# Residue replacements in an antibody Fv against a PqqD family chaperone

The target is a lasso peptide biosynthesis PqqD family chaperone from Bacillaceae.

Target sequence: MHSVHNLSVESMINRNLGFFASDMGGEKVLLSIDSGKYYNLGEIGGQIWDLIESKCSVNNLIETLTTEFAIEQDQCEVQVLEFLESLYKEGLIEIHEI

Starting Fv, numbered sequentially along each chain: VH: QVQLQQSGPGLVKPSQTLSLTCTVAGGSLIKRGSRWSWIRQPAGKGLEWIGRIDDNLETIYNPSLKSRVTISVDTSKNQFSLRLSSVTAEDTAVYYCARDTVSIRGNSYALEVWGKGTTVTVSS VL: AIRMTQSPSSLSASVGDRVTITCQASQDIGIALNWYQQKPGKAPKLLIYVASRLMTGVPSRFSGSGFGTDFTFTISSLQPEDIATYYCQQDGSDPVTFGQGTKLEIK

Co-folded model of the target and the binder:
């Protein structure tokens, strides 16, 4: 079992089921079908959610984001890892080591 | 890393238009999520945000400057510029350009990268 | 416009001291609060954004906390190179506004 404490840029990520997504003013908002809880992912976080529709490596996520957005490489890595950890803790994604 | 290089005259006469330019090095001006700000600081005083322009060329200005401000881009030169019309002695300050942070949730716009500043004196 | 009030306006402390600066917003800004260091003749430098997140390369002796209207900036063990003026700044509502600054000196 891969733990949140070992999340790295080489990890693979996929969505968990049970969430409805909508676009609200350019920001992605998820609704948990089971709990009714809302999650605001923001603009770039919404793009991350879209990119992980299929199983995806964290490295590939970072490369895509730094190519498309004006986020610096070192800041992107830090923020992506923190963002994915928060999604994992809320049960929105699975993390796999390869 | 993005670096900002400021240029423009340091002396401007009252009633004229102040024009300053900021050249972006090490990155693209119009990359998605980019936001570019101008800030000023009178000698011995605090900081005043003037306005910003984003990658969609949409501008927001400080209401205190009452439409005397125009912020624009020249993508061919990778530059953004400030024009402040009808200047008075009260516009004497150090002027800074800056790039806003990009955050994943889009919930914060700190001023991450700063130019070195241009001292502008408005005097006859 | 949201008014930002810093306390104190100036502060003297010894090397090794814990230094605390506060910033109060006139209305709720959530975590949309940033901290800058400015040395004489230099541009401000962003140290902390979203209330508590350190910029890459900023020493761990710097920290920030707060939510809503009340925010705190702390230097856990003051160093000689920390002599500067410190500003808080909100970006929760346009126009962006800054606190009036806190001048920090070494005794």
């Amino acid at each position: 079992m891969h733990s949140v404490h070992n999340l790295s840029v080489e990890s693979m990520i996929n969505r968990n089921l049970g969430f409805f997504a909508s676009d609200m003013g350019g920001e992605k908002v998820l609704l948990s079908i089971d709990s009714g809880k809302y999650y605001n992912l923001g603009e770039i976080g919404g793009q991350i959610w879209d990119l992980i529709e299929s199983k995806c490596s964290v490295n590939n996520l970072i490369e895509t984001l730094t190519t498309e957005f004006a986020i610096e490489q070192d800041q992107c890595e830090v923020q992506v890892l923190e963002f994915l950890e928060s999604l994992y803790k809320e049960g929105l994604i699975e993390i796999h080591e390869i | 890393q993005v670096q900002l290089q400021q240029s423009g005259p340091g002396l401007v006469k009252p009633s004229q238009t102040l024009s300053l330019t900021c050249t972006v090095a090490g990155g693209s001006l119009i990359k998605r999520g980019s936001r570019w700000s101008w800030i000023r600081q009178p000698a011995g005083k605090g900081l005043e945000w003037i306005g910003r322009i984003d990658d969609n060329l949409e501008t927001i200005y400080n209401p205190s400057l009452k439409s005397r401000v125009t912020i624009s881009v020249d993508t061919s030169k990778n530059q953004f510029s400030l024009r402040l019309s009808s200047v008075t002695a009260e516009d004497t300050a150090v002027y800074y350009c800056a790039r806003d942070t990009v955050s994943i949730r889009g919930n914060s716009y700190a001023l991450e990268v700063w130019g070195k500043g241009t001292t502008v004196t408005v005097s006859s | 416009a949201i008014r930002m009030t810093q306390s104190p306006s100036s502060l003297s402390a010894s090397v090794g001291d814990r230094v605390t600066i506060t910033c109060q917003a006139s209305q709720d800004i959530g975590i949309a609060l940033n901290w800058y260091q400015q040395k004489p003749g230099k541009a401000p430098k962003l140290l902390i954004y979203v209330a508590s997140r350190l910029m890459t390369g900023v020493p761990s002796r710097f920290s920030g906390s707060g939510f809503g209207t009340d925010f705190t900036f702390t230097i856990s063990s003051l160093q000689p190179e920390d002599i500067a003026t410190y500003y808080c700044q909100q970006d929760g509502s346009d126009p962006v506004t800054f606190g009036q600054g806190t001048k920090l000196e070494i005794k």

All structures and binding effects here are computed predictions, and experiments might show otherwise.

## Heavy-chain I104T + R105E + light-chain T56D

Here heavy-chain I104T + R105E + light-chain T56D is examined, with the starting Fv as the template. Predicted binding is greatly diminished, and no reliable binding mode emerges. In the template, heavy-chain Ile104 nestles among target Ile44, Ile48, Gln79, Val80 and Phe83, heavy-chain Arg105 touches target Phe83, and light-chain Thr56 hydrogen-bonds to target Gln75. Threonine probably suits that largely hydrophobic pocket poorly, although the added acids may also contribute.

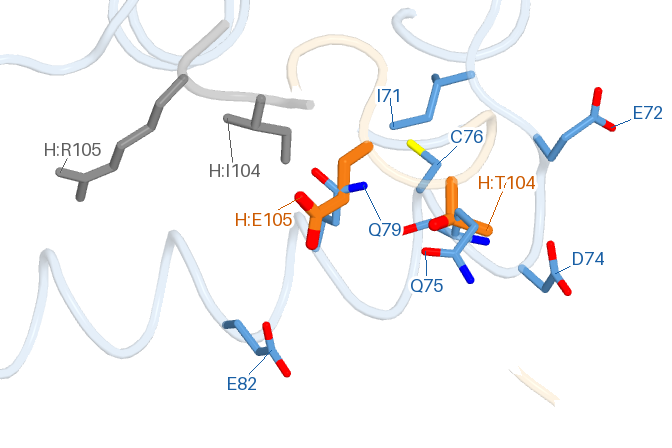
Heavy-chain I104T + R105E near target Ile71, Gln79 and Glu82, with old side chains gray, new ones orange and target residues blue. The close-ups each come from a single predicted structure, whose polar contacts are dashed; only those that persist from model to model count as bonds in the text.

## Heavy-chain S34A

This design models heavy-chain S34A, which appears to impair binding. Both side chains only graze target Ala70 from CDR-H1. The effect may be indirect: heavy-chain Val102 gains contact with target Ile44 but loses target Ala70, Ile71 and Gln79.

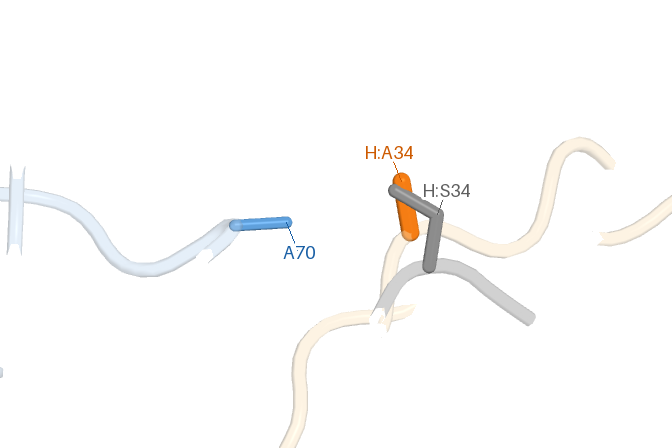
Heavy-chain S34A beside target Ala70.

## Light-chain D91S

If the template is edited by light-chain D91S, it is expected to bind far less strongly. This CDR-L3 aspartate has no stable target contact, yet the design cannot be placed reliably without it. The contacts do not explain the loss.

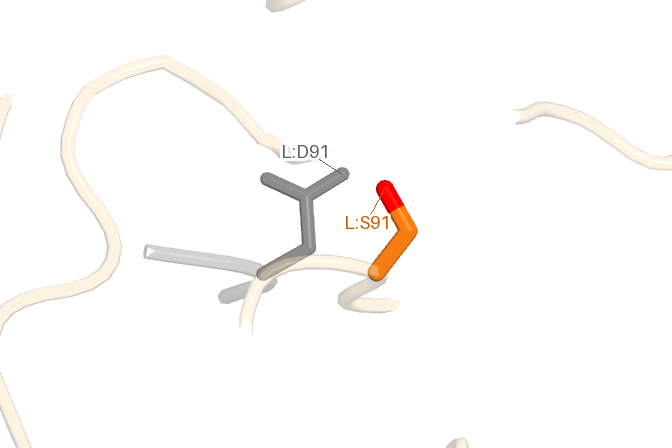
Light-chain D91S, with no target residue close enough to draw.

## Heavy-chain S34T

As far as predicted binding goes, heavy-chain S34T is highly detrimental. The serine only brushes target Ala70, but threonine leaves the complex poorly defined. Since alanine also fares worse, serine may help shape this template's loop.

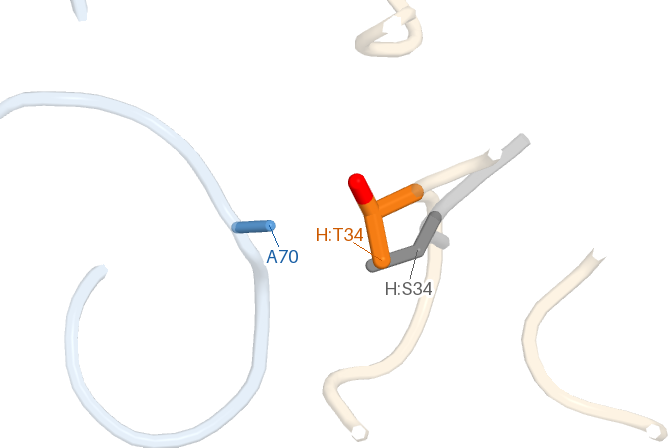
Heavy-chain S34T beside target Ala70.

## Heavy-chain I104F

Introducing heavy-chain I104F is predicted to lower binding sharply, leaving no dependable complex. The CDR-H3 isoleucine fills the hydrophobic pocket while its backbone hydrogen-bonds to target Ile44, Gly45 and Gln79. Phenylalanine is also hydrophobic, so its bulk and rigid ring are the likely problem.

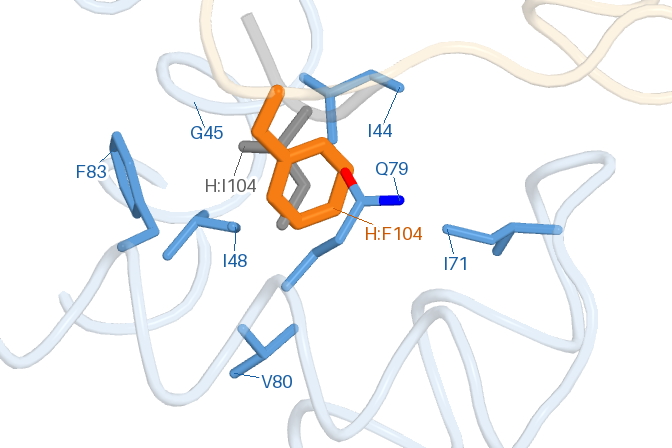
Heavy-chain I104F among target Ile44, Ile48, Val80 and Phe83.

## Heavy-chain G33E + R99S + R105F

For heavy-chain G33E + R99S + R105F, predicted affinity is severely compromised, and the binding mode is uncertain. The design removes the salt bridge from heavy-chain Arg99 to target Glu72, along with heavy-chain Arg105's hydrogen bonds to target Ser86 and the Asn40 backbone. It also puts an acid where glycine skims target Ala70. Any of these could be responsible.

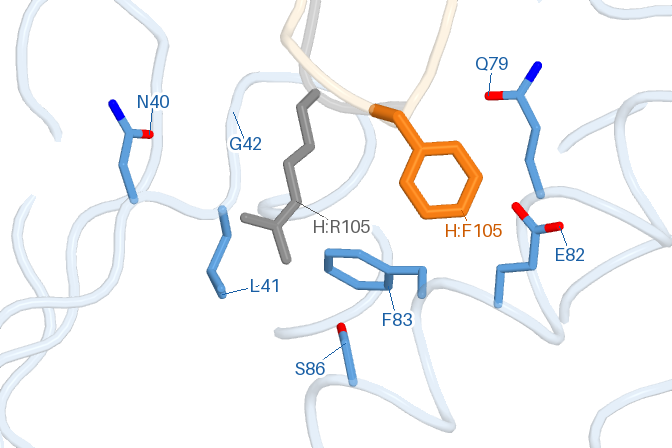
Heavy-chain R105F overlaid on the template's pose, near target Asn40, Phe83 and Ser86.

## Heavy-chain S34Y

Here heavy-chain S34Y is examined, and computed binding is greatly diminished. Serine's glancing contact with target Ala70 gives way to an unresolved interface. As with threonine, the position seems to have little room for a larger side chain.

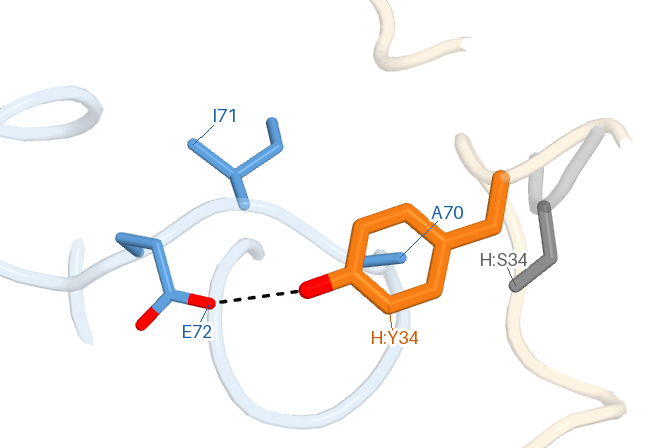
Heavy-chain S34Y near target Ala70, Ile71 and Glu72.

## Heavy-chain K31Y + R105F + light-chain M55H

What is modeled here is heavy-chain K31Y + R105F + light-chain M55H, and it appears to impair binding severely, with no credible docking. Heavy-chain Lys31 normally hydrogen-bonds to the target Thr66 backbone and lies along target Thr67, Phe69 and Ala70, whereas light-chain Met55 scarcely reaches target Gln75. Losing the lysine is a plausible but unisolated cause.

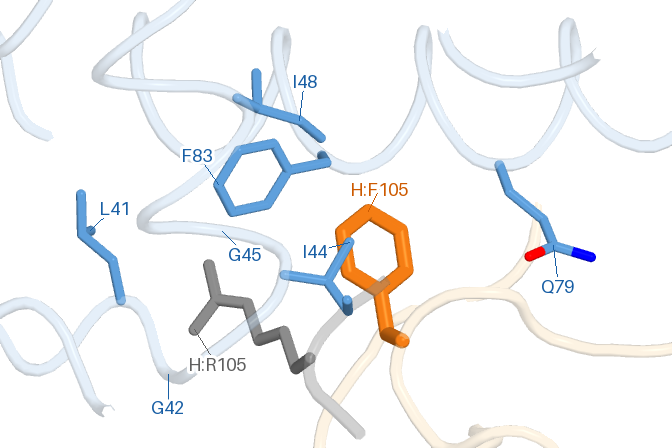
Heavy-chain R105F near target Ile44, Ile48, Gln79 and Phe83.

## Heavy-chain L29I + R105F + light-chain I31D

With heavy-chain L29I + R105F + light-chain I31D, the Fv is expected to bind about as strongly. Of these positions, only heavy-chain 105 engages the target, trading arginine's hydrogen bonds for packing against target Ile44, Ile48, Gln79 and Phe83. Heavy-chain Ile104 loses its backbone bond to target Gly45, so gains and losses may cancel. The starting Fv remains the template.

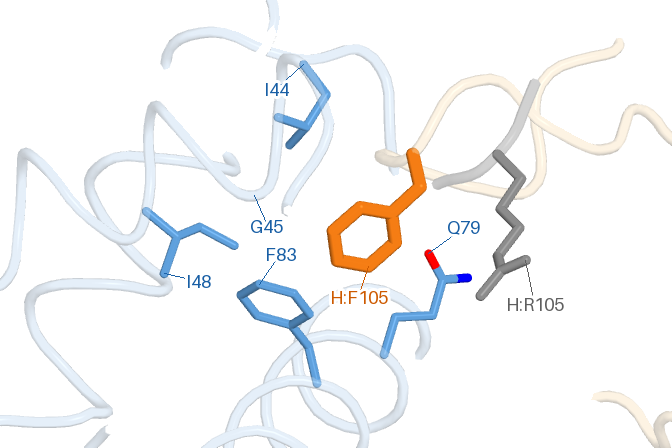
Heavy-chain R105F among target Ile44, Ile48, Gln79 and Phe83.

## Heavy-chain S34A + R105I + light-chain M55F

For predicted binding, heavy-chain S34A + R105I + light-chain M55F is beneficial. Heavy-chain Ile105 rests against target Gln79, Glu82 and Phe83, and light-chain Phe55 makes fuller contact with target Gln75 than methionine does. Heavy-chain Ala34 still only grazes target Ala70. Because S34A alone is unfavorable, the new nonpolar packing probably supplies the gain, though neither contributor is isolated. This design becomes the template.

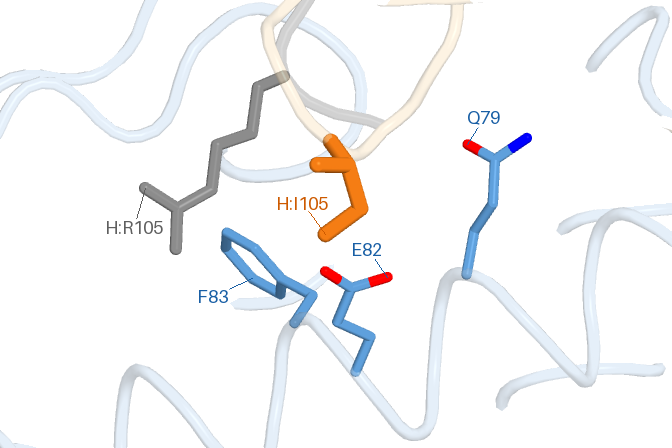
Heavy-chain R105I beside target Gln79, Glu82 and Phe83.

## Heavy-chain I104Y + I105T + light-chain Y49F

Introducing heavy-chain I104Y + I105T + light-chain Y49F is predicted to lower binding steeply, leaving no trustworthy placement. Tyrosine may overfill the pocket, threonine offers target Phe83 less nonpolar surface, and light-chain framework position 49 loses the hydroxyl that bonds to target Gln75 and Gln79. Their shares cannot be separated.

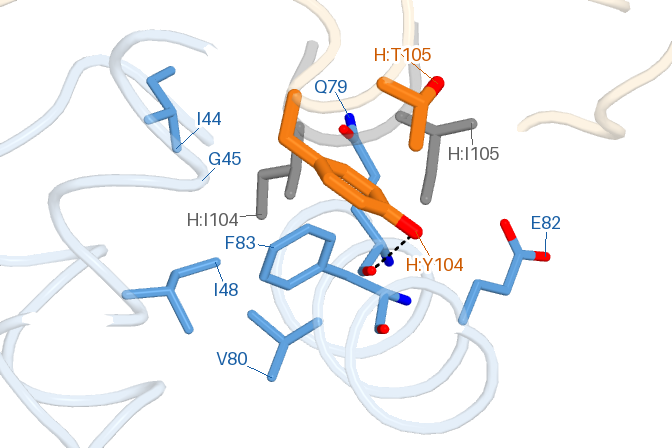
Heavy-chain I104Y + I105T near target Ile44, Ile48, Glu82 and Phe83.

## Heavy-chain I104L

For heavy-chain I104L, predicted affinity is compromised. Leucine keeps most pocket contacts but misses target Ile71, and heavy-chain Asn107 loses its hold on target Gly42 and Glu43. The pocket appears sensitive to branching even at constant side-chain size.

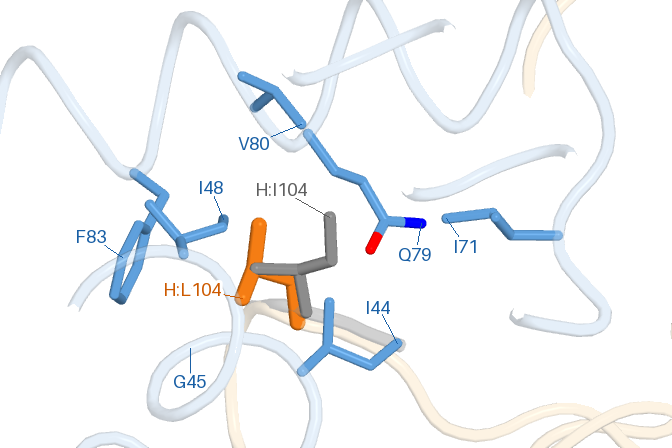
Heavy-chain I104L among target Ile44, Ile48, Ile71 and Phe83.

## Heavy-chain I30N + I60N + E112D

Here heavy-chain I30N + I60N + E112D is examined, and predicted binding is enhanced. These positions, one in each heavy-chain CDR, make no persistent target contact before or after replacement, so the contacts leave the gain unexplained. All three replacements enter the template.

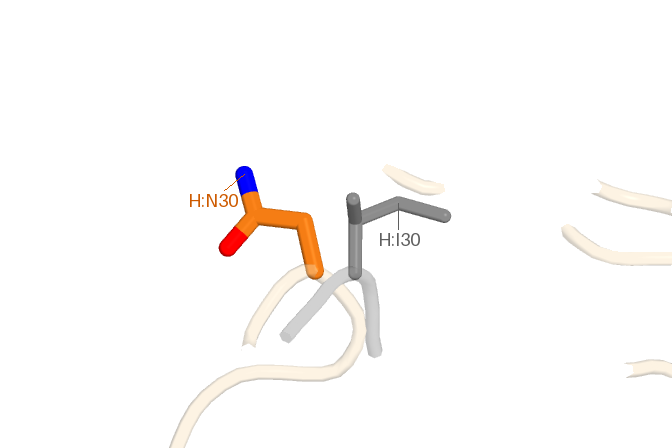
Heavy-chain I30N, with no target residue close enough to draw.

## Heavy-chain R99Y + S103N + light-chain F55Y

This design models heavy-chain R99Y + S103N + light-chain F55Y, which appears to impair binding greatly. Heavy-chain Tyr99 touches target Ala70 but cannot replace arginine's salt bridge to target Glu72. Heavy-chain Asn103 gains a hydrogen bond to target Gln79 while light-chain Tyr49 loses its own, and light-chain Tyr55 stays against target Gln75. The missing charge pair is a likely contributor.

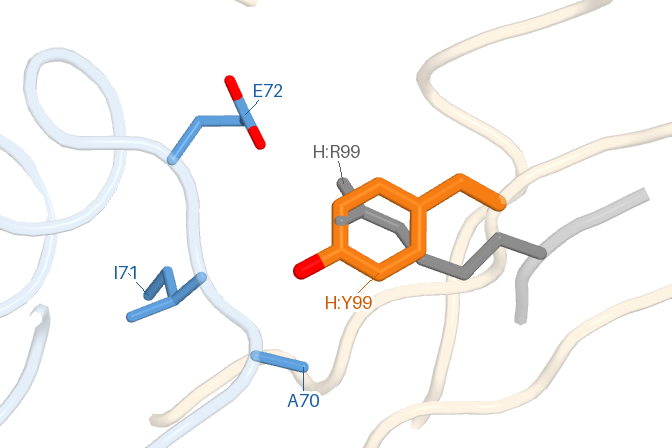
Heavy-chain R99Y near target Ala70, Ile71 and Glu72.

## Heavy-chain R32Y + light-chain Y49H + T56I

If edited by heavy-chain R32Y + light-chain Y49H + T56I, the template is expected to bind far less strongly. Heavy-chain Tyr32 hydrogen-bonds to target Gln47 but forfeits the salt bridge to target Glu68. Light-chain His49 lacks tyrosine's bond to target Gln79, and light-chain Ile56 lacks threonine's side-chain bonds to target Asp74 and Gln75. Together, these polar losses probably outweigh the new contacts.

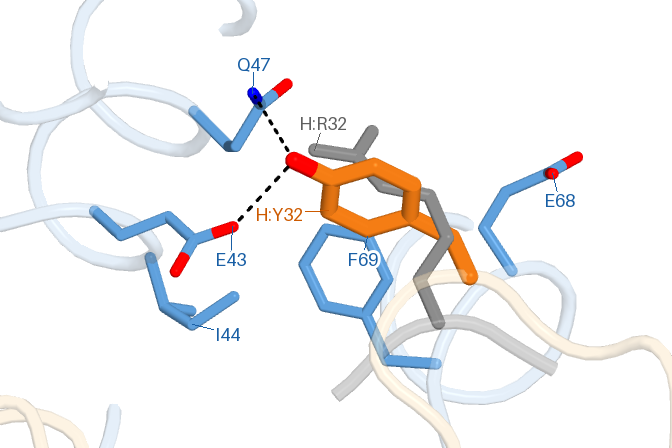
Heavy-chain R32Y near target Glu43, Gln47, Glu68 and Phe69.

## Heavy-chain V102L

As far as predicted binding goes, heavy-chain V102L is highly beneficial. Valine contacts only target Ile44, whereas the longer leucine also reaches target Glu43. Heavy-chain Thr101 now meets target Ile71, and the heavy-chain Ile105 backbone bonds to target Gln79, suggesting that CDR-H3 seats more snugly. The replacement joins the template.

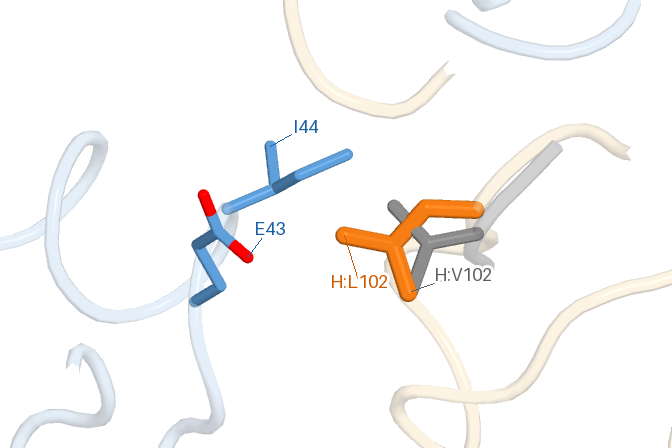
Heavy-chain V102L beside target Glu43 and Ile44.

## Heavy-chain N56E + E58N + light-chain I31V

Introducing heavy-chain N56E + E58N + light-chain I31V is predicted to leave binding roughly intact. These CDR-H2 and CDR-L1 positions have no lasting target contact in either form. A close approach of like charges between heavy-chain Asp55 and target Glu43 disappears without evident benefit, and the template is unchanged.

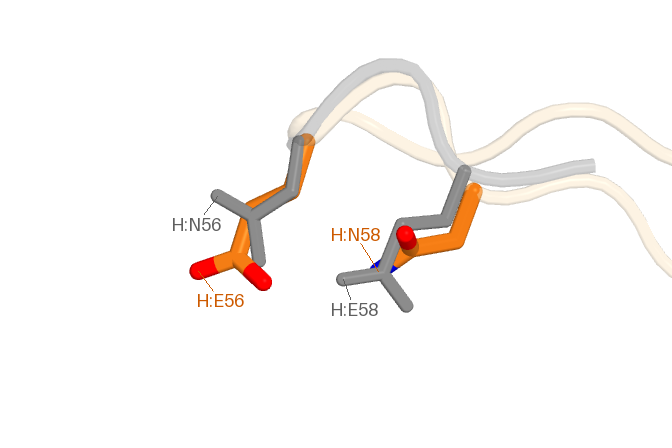
Heavy-chain N56E + E58N, with no target residue close enough to draw.

## Heavy-chain N107D + light-chain Y49G + R53K

For heavy-chain N107D + light-chain Y49G + R53K, predicted affinity is severely compromised. Heavy-chain Asp107 puts a negative charge beside target Glu27, where asparagine makes a hydrogen bond, and light-chain Gly49 abandons target Gln75 and Gln79. Light-chain Lys53 preserves the salt bridge to target Glu82, making the other two replacements the likelier causes.

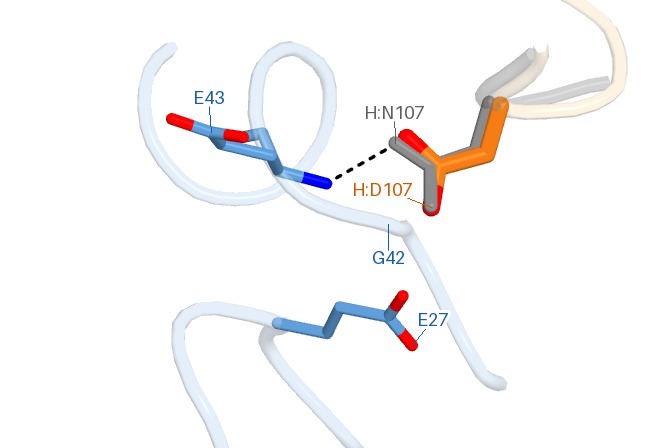
Heavy-chain N107D near target Glu27, Gly42 and Glu43.

## The resulting design and the target's preferences

The best design carries heavy-chain I30N + S34A + I60N + V102L + R105I + E112D + light-chain M55F. It is predicted to bind far better than the starting Fv, through a confidently modeled interface.

Its sequence: VH: QVQLQQSGPGLVKPSQTLSLTCTVAGGSLNKRGARWSWIRQPAGKGLEWIGRIDDNLETNYNPSLKSRVTISVDTSKNQFSLRLSSVTAEDTAVYYCARDTLSIIGNSYALDVWGKGTTVTVSS VL: AIRMTQSPSSLSASVGDRVTITCQASQDIGIALNWYQQKPGKAPKLLIYVASRLFTGVPSRFSGSGFGTDFTFTISSLQPEDIATYYCQQDGSDPVTFGQGTKLEIK

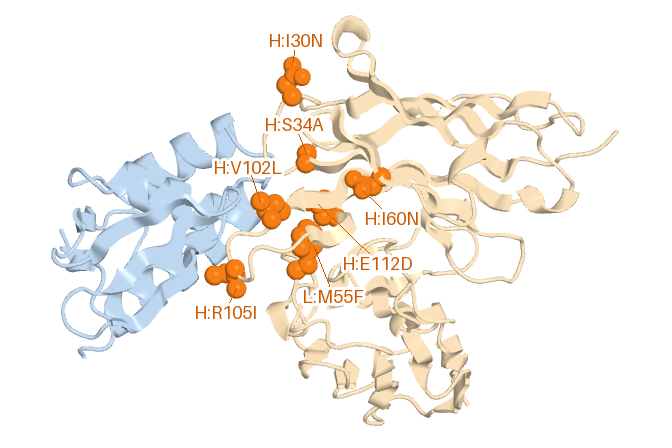
The whole complex, with the target pale blue, the binder pale orange and side chains that differ from the start as orange spheres.

The predictions favor an aliphatic CDR-H3 against the target's helical surface around Ile44, Ile48, Val80 and Phe83. On the heavy chain, that means isoleucine at 104, leucine at 102 and, on evidence from a combined design, isoleucine at 105.

Around this core, they favor keeping basic side chains opposite target acids: heavy-chain Arg32 at target Glu43 and Glu68, heavy-chain Arg99 at target Glu72, and light-chain Arg53 at target Glu82. Heavy-chain Lys31 and Asn107 supply hydrogen bonds, as do light-chain Tyr49 and Thr56, which join light-chain Phe55 around target Gln75. These preferences are inferred from contacts and grouped replacements.

The predictions disfavor aromatic or differently branched residues at heavy-chain 104, side chains larger than serine at heavy-chain 34, serine in place of light-chain Asp91 and, probably, an acid facing target Glu27.